# Mutating a minibinder against a DUF4178 protein

The target is a DUF4178 domain-containing protein from Bacteroidota, possibly just one domain of it.

Target sequence: MNTKHSSKIITKLNRDTKEGTIKWEVNRNKPSSLSGSEVLTDNVYTCKVLDKQFRLFKYQSKFYYDEGVYEWTDNFRLEFVDGWGNSEWAFPDNIAIYDLYETVRFKTSNIESFIDKF

Starting binder sequence: MITEEEYLEKKRLLLIHKFHYNRMSQGIKRSRGATEEEREAYLSAVAAGKPLPEEILSEMSEEERESYEFFYNNREELKEIIRQIKEYEAQ

Backbone model:
Amino acid sequence: MNTKHSSKIITKLNRDTKEGTIKWEVNRNKPSSLSGSEVLTDNVYTCKVLDKQFRLFKYQSKFYYDEGVYEWTDNFRLEFVDGWGNSEWAFPDNIAIYDLYETVRFKTSNIESFIDKF
Amino acid sequence: MITEEEYLEKKRLLLIHKFHYNRMSQGIKRSRGATEEEREAYLSAVAAGKPLPEEILSEMSEEERESYEFFYNNREELKEIIRQIKEYEAQ
Repeated sequence: MNTKHSSKIITKLNRDTKEGTIKWEVNRNKPSSLSGSEVLTDNVYTCKVLDKQFRLFKYQSKFYYDEGVYEWTDNFRLEFVDGWGNSEWAFPDNIAIYDLYETVRFKTSNIESFIDKF
Repeated sequence: MITEEEYLEKKRLLLIHKFHYNRMSQGIKRSRGATEEEREAYLSAVAAGKPLPEEILSEMSEEERESYEFFYNNREELKEIIRQIKEYEAQ
């Protein structure tokens, strides 16, 4: 899958999430695709589109920017998941995944409901 | 000191560098025989200006190699971006 295809899928997922045509489920199950050096930091989101399950989450990993100098930084991953919870394929890192994550987080949070009641 | 608008742009540029770093890191992880410690050592060395060995580069995809080249060649820009962000956030 090339970069243009990946970006189109991510952008469409974001639009459909904003419009409410895709519903994301929330859990805290550590994705099996996280390595020992990667730390899950927030909710894990899943949705099903065209018989494919997507998994979207935020994690932290070390970001080295000089010899022996690093900081823990936020990262975002979108992946296809099989029926066993294993990653079938991970989308290449893309700024659009961050945008999607923020949309999904807002739509699945109590913030929108809270604002509507005030 | 940078402005708030410049700060937000620097934060965006940092994300681009992180994407290339992460793609490069994925390519290193697929190298046979590399432990987690070895992968971190390679990432630290690249950040210091030491190129990846050919045996790792030969196993990378084209996209992963392009990300390595971006990260490697823009190391000084990245350090300046980080310095500017930290200076802004400390005020």

All structures and binding effects described here come from computation rather than laboratory measurement.

## 1. A48R/K86L

Problem: The starting design is the first reference. What does A48R/K86L, in binder helices 2 and 4, do to predicted binding?

Solution: Predicted binding stays about the same, and neither mutation is kept. Arg48 retains alanine's contact with target Glu67 and adds a salt bridge, while Leu86 gives up lysine's hydrogen bond to target Tyr65. The gain and loss may cancel, or both may be minor.

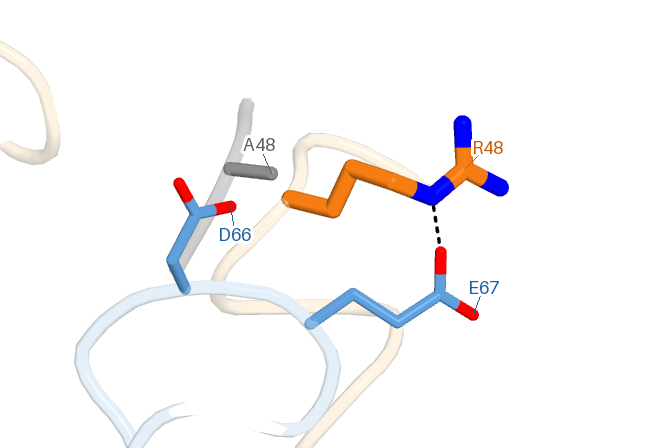
Close-up of A48R with target Asp66 and Glu67, showing the old side chain in gray, the new in orange and target residues in blue. Throughout, dashed lines are the polar contacts of just the one model drawn; only those that persist from model to model count as bonds in the text.

## 2. S44K

Problem: How does S44K, a longer, positive side chain in binder helix 2, compare with the reference?

Solution: It is predicted to bind about as tightly, so Ser44 stays. Lysine still rests against target Tyr64 but lacks serine's hydrogen bond to the target's Gly68 backbone, suggesting that this bond is dispensable.

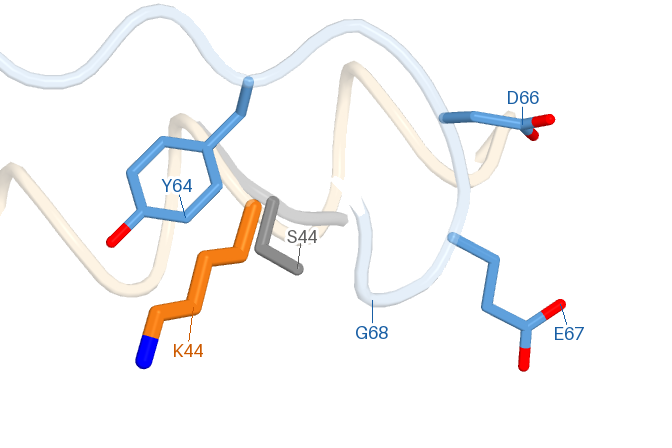
Close-up of S44K with target Tyr64, Asp66, Glu67 and Gly68.

## 3. E36L/K79A

Problem: E36L/K79A removes charges from binder helices 2 and 4. What follows?

Solution: Little changes in predicted binding, and the reference stands. Leu36 trades a hydrogen bond to target Ser37 for packing against target Gly36 and Ser37. Ala79 loses lysine's packing and salt bridge with target Asp66. Neither charge appears essential, although opposing effects could be hidden.

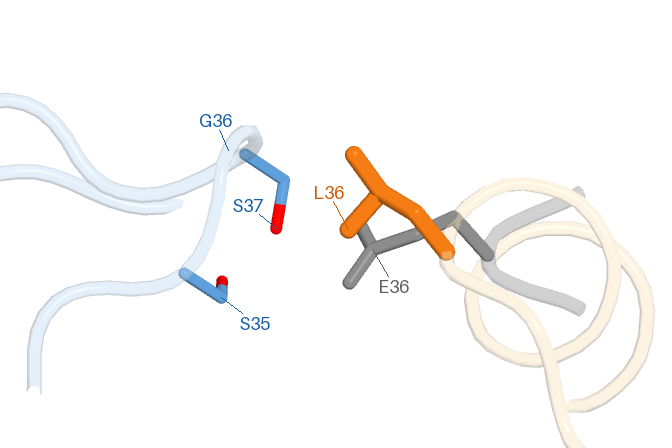
Close-up of E36L with target Ser35, Gly36 and Ser37.

## 4. E36H

Problem: What does E36H, an imidazole ring in binder helix 2, do on its own?

Solution: The variant is predicted to bind much like the reference and is set aside. Histidine only grazes the target's Ser35–Ser37 loop, without glutamate's hydrogen bond to Ser37. That bond probably contributes little.

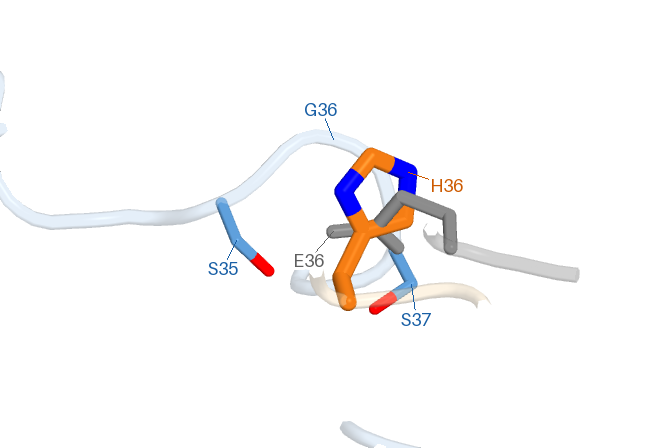
Close-up of E36H with target Ser35, Gly36 and Ser37.

## 5. F19Y/A48V

Problem: F19Y/A48V enlarges side chains in binder helices 1 and 2. Does predicted binding shift?

Solution: There is no appreciable predicted shift, so neither mutation is adopted. Phe19 lies against target Asp93, Asn94 and Ile95, whereas tyrosine keeps only Asp93. Val48 reaches target Asp66 as well as Glu67. Packing lost at one site may be recovered at the other.

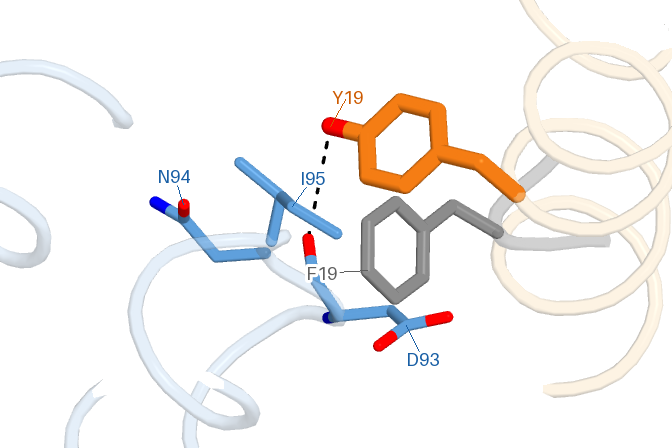
Close-up of F19Y with target Asp93, Asn94 and Ile95.

## 6. K29N

Problem: How does K29N, a shorter, neutral side chain in binder helix 1, fare?

Solution: It is predicted to bind more tightly and becomes the reference. Lysine merely brushes target Ser35, and asparagine is similarly marginal beside target Ser35 and Glu38, so these contacts do not explain the gain. The effect may be indirect: binder Arg23 now packs against target Asp93 and binder Glu40 against target Lys62, though binder Phe71 leaves target Phe63.

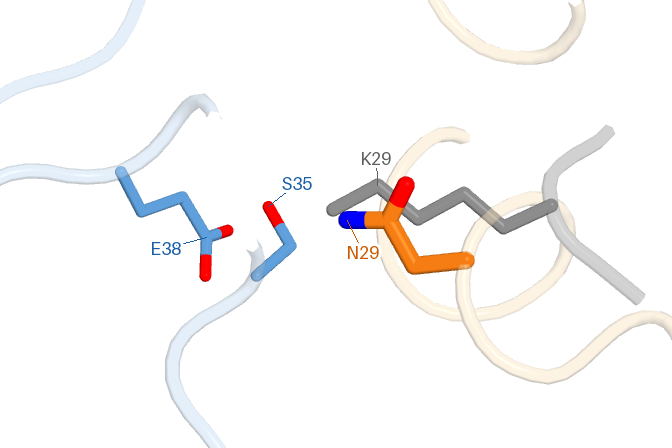
Close-up of K29N with target Ser35 and Glu38.

## 7. Y21F/E40K

Problem: Y21F/E40K removes a hydroxyl in binder helix 1 and reverses a charge in helix 2. What is the result?

Solution: This pair is predicted to bind more weakly and is dropped. Phe21 still packs against target Phe63 and Tyr64 but cannot make tyrosine's hydrogen bonds to the backbone of target Lys62 and Tyr64. Lys40 loses glutamate's salt bridge to target Lys62, which it may repel, and its packing and hydrogen bond with target Tyr64. Either mutation could be responsible.

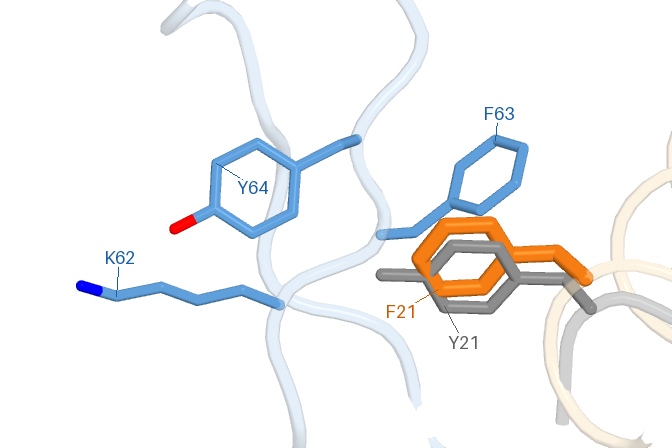
Close-up of Y21F with target Lys62, Phe63 and Tyr64.

## 8. N22Q

Problem: What happens when N22Q lengthens an amide side chain in binder helix 1?

Solution: Predicted binding is essentially unchanged, and Asn22 remains. Asparagine hydrogen-bonds to target Asn75 and Asp93. Glutamine only packs against them and bonds to target Tyr59 instead, so a new polar partner may compensate for the old ones.

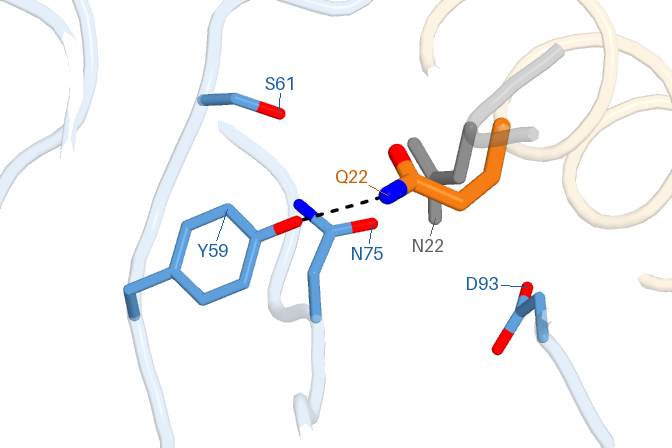
Close-up of N22Q with target Tyr59, Ser61, Asn75 and Asp93.

## 9. A47D

Problem: A47D puts a carboxylate in binder helix 2. Which way, if any, does predicted binding move?

Solution: The variant is predicted to bind more weakly, so alanine is retained. Ala47 fits against target Tyr64, Tyr65 and Asp66. Aspartate gains hydrogen bonds to the backbone of the latter two but loses the Tyr64 contact. Partly burying a negative charge beside target Asp66 plausibly costs more than the bonds repay.

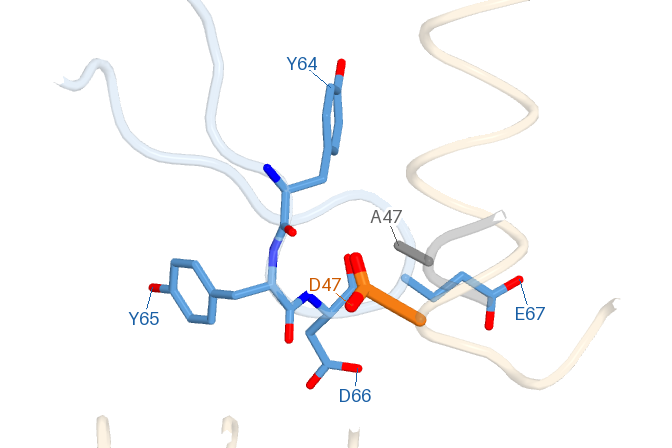
Close-up of A47D with target Tyr64, Tyr65, Asp66 and Glu67.

## 10. I82L

Problem: I82L exchanges one isomer for another in binder helix 4. What is the effect?

Solution: The binder is predicted to bind more weakly, and Ile82 stays. Both side chains contact target Tyr65, but their different branching may alter the fit nearby. Binder Leu14 loses target Phe63 as binder Phe71 regains it, and binder Lys18 loses a hydrogen bond to the target's Asp74 backbone.

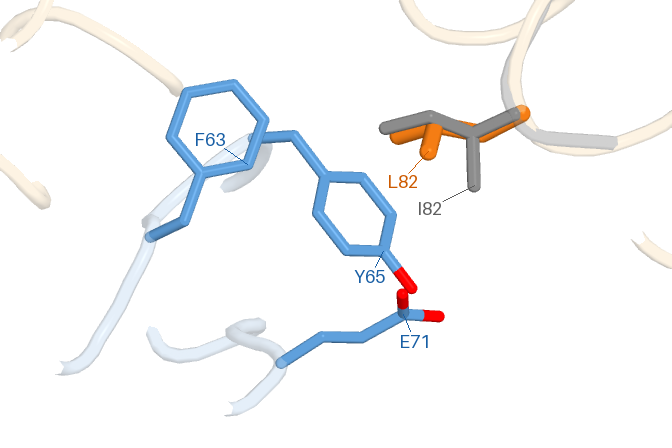
Close-up of I82L with target Phe63, Tyr65 and Glu71, the old binder overlaid on the new pose.

## 11. L14W

Problem: What comes of L14W, a large aromatic side chain in binder helix 1?

Solution: The design is predicted to bind more tightly, making it the new reference. Leucine touches only target Phe63, while tryptophan also reaches target Thr73, and binder Phe71 returns to target Phe63. The broad indole ring probably covers this face of the target's strands more completely.

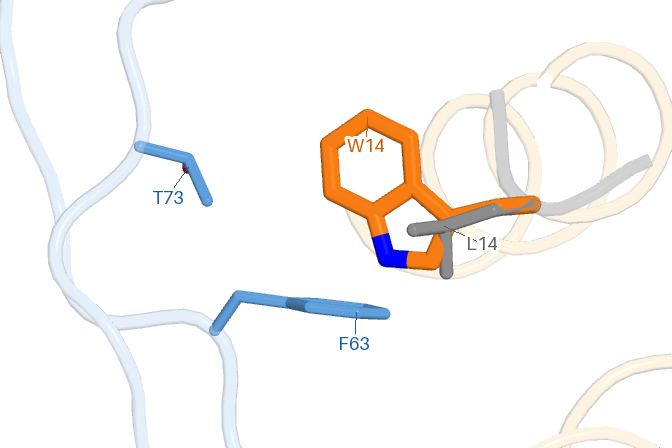
Close-up of L14W with target Phe63 and Thr73.

## 12. E63K

Problem: How does the charge reversal E63K, in binder helix 4, compare with the reference?

Solution: It is predicted to bind much more weakly and is discarded. Binder Glu63 lightly touches target Met1, Asn2, Thr3 and Pro92, while lysine finds no lasting partner. Elsewhere, binder Arg23 loses its packing with target Pro92 and Asp93, and binder Leu78 with target Tyr65. Glutamate's faint contacts hardly explain so large a drop; its charge may help position the binder.

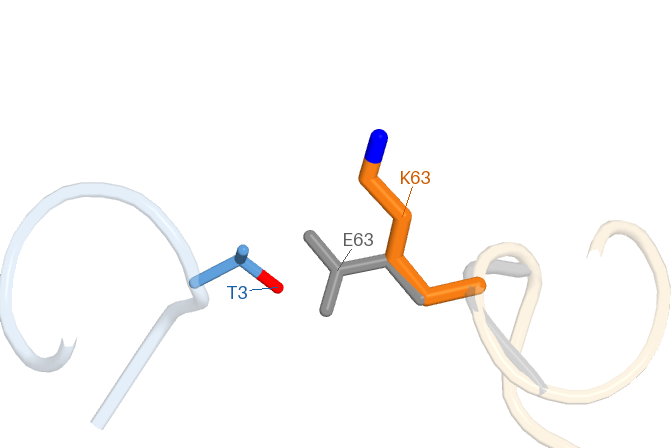
Close-up of E63K with target Thr3, the old binder overlaid on the new pose.

## 13. K18R/S44E

Problem: What does K18R/S44E, in binder helices 1 and 2, do to predicted binding?

Solution: Together they are predicted to bind far more weakly, and neither is carried forward. Arg18 keeps lysine's packing against target Phe63 and Thr73 but loses its hydrogen bond to the target's Asp74 backbone. Glu44 preserves serine's contacts with target Tyr64 and Gly68, yet brings negative charge near target Asp66 and Glu67. A poorly fitting arginine, repulsion or both could be responsible.

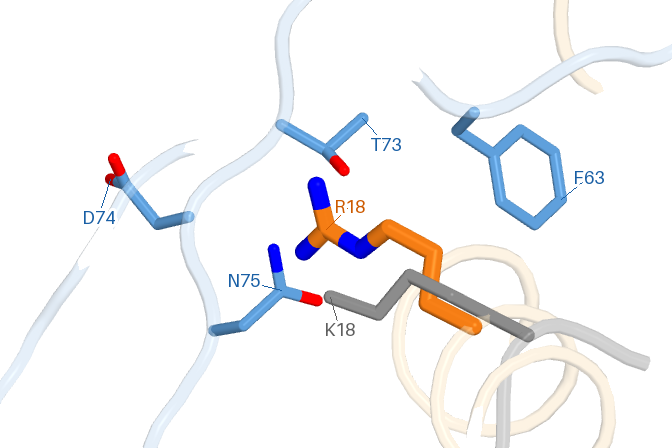
Close-up of K18R with target Phe63, Thr73, Asp74 and Asn75.

## 14. E40W/I82L

Problem: How does E40W/I82L, in binder helices 2 and 4, fare?

Solution: The variant is predicted to bind much more weakly, leaving the reference in place. Trp40 packs against target Lys62 and Tyr64 and hydrogen-bonds to target Ser37, but forfeits glutamate's salt bridge to Lys62 and hydrogen bond to Tyr64. Leu82 still meets target Tyr65. I82L alone caused a smaller setback on an earlier reference, which suggests, without proving, that losing Glu40 adds harm.

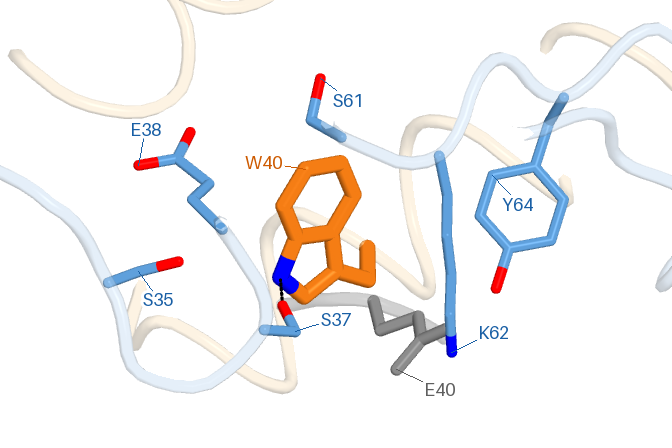
Close-up of E40W with target Ser35, Ser37, Glu38, Ser61, Lys62 and Tyr64.

## 15. F19M/I82V

Problem: F19M/I82V exchanges hydrophobic side chains in binder helices 1 and 4. What follows?

Solution: The pair is predicted to bind more tightly, and both mutations enter the reference. Met19 keeps target Asp93 and Asn94 but lets go of Ile95, while Val82 stays against target Tyr65. That tyrosine now hydrogen-bonds to binder Trp14 instead of binder Lys86, and binder Gln26 bonds to the target's Asp93 backbone. Flexible methionine and compact valine may let the surfaces settle together, but their contributions cannot be separated.

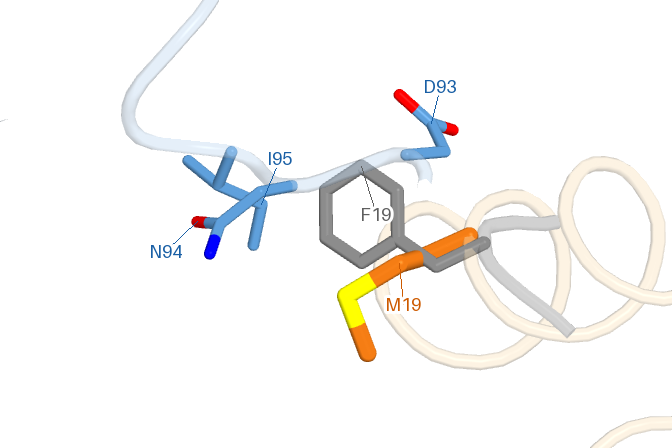
Close-up of F19M with target Asp93, Asn94 and Ile95.

## 16. K18Q

Problem: What happens when K18Q replaces a positive charge in binder helix 1 with an amide?

Solution: This variant is predicted to bind more weakly, so Lys18 is kept. Glutamine reproduces lysine's packing with target Phe63 and Thr73 and its hydrogen bonds to target Asn75 and the Asp74 backbone. However, binder Trp14 loses its contact with target Thr73 and its bond to target Tyr65. Lysine may offer both a charge suited to this acidic region and a shape that accommodates the tryptophan.

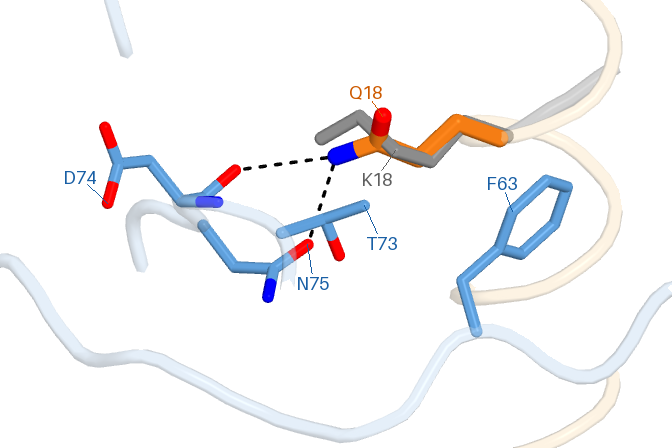
Close-up of K18Q with target Phe63, Thr73, Asp74 and Asn75.

## 17. E36Q

Problem: Does E36Q, which neutralizes a carboxylate in binder helix 2, alter predicted binding?

Solution: It is predicted to bind about equally well, and Glu36 remains. Glutamine keeps the packing against target Ser35 and Gly36 and the hydrogen bond to Ser35, but loses glutamate's bonds to the backbone of target Gly36 and Ser37. As with leucine and histidine, the position appears tolerant.

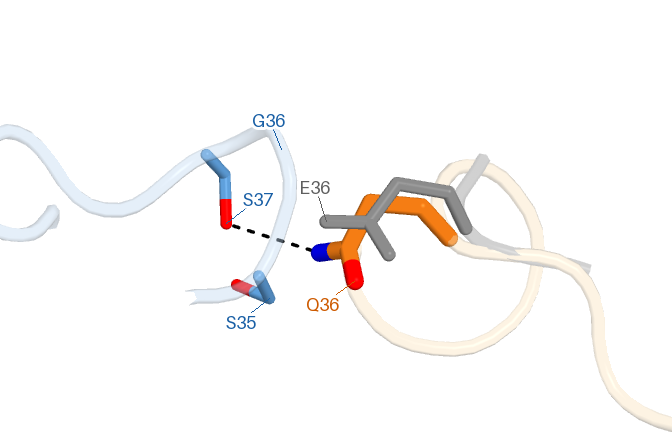
Close-up of E36Q with target Ser35, Gly36 and Ser37.

## What this target wants from a binder

The best design carries L14W/F19M/K29N/I82V and is predicted to bind far more tightly than the start, with a confidently modelled interface.

Final binder sequence: MITEEEYLEKKRLWLIHKMHYNRMSQGINRSRGATEEEREAYLSAVAAGKPLPEEILSEMSEEERESYEFFYNNREELKEIVRQIKEYEAQ

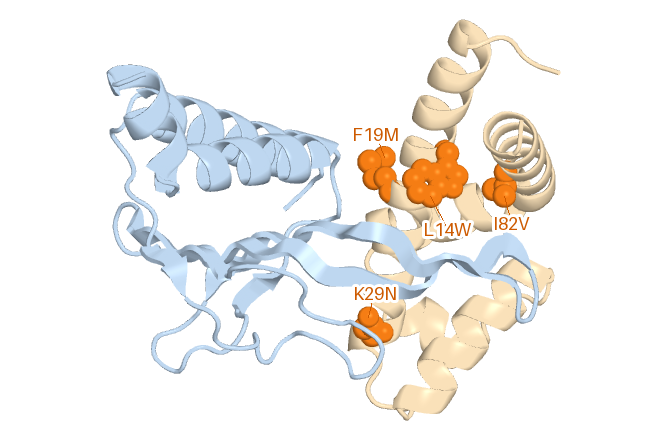
The final complex, with the target in pale blue, the binder in pale orange and side chains that differ from the start as orange spheres.

The predictions favor close coverage of target Phe63, Tyr64 and Tyr65. On the binder, that means a broad aromatic at 14, small Ala47 and hydrophobic support from Leu78 and Val82. Around this patch they favor Lys18 beside target Thr73 to Asn75, Tyr21 bonding to the target backbone, and acidic Glu40 facing target Lys62, although positions 21 and 40 were changed only alongside other mutations.

Binder Met19, Asn22, Arg23 and Gln26 hold the target's loop around Asp93, largely through polar side chains. The predictions also prefer Asn29 and Glu63 to lysines in the binder, for reasons the contacts leave unclear, while position 36 accepts varied chemistry.

They disfavor A47D, I82L, K18Q and especially E63K, along with the combinations that replace Glu40 and the pair K18R/S44E. An added salt bridge or hydrogen bond does not by itself ensure tighter predicted binding.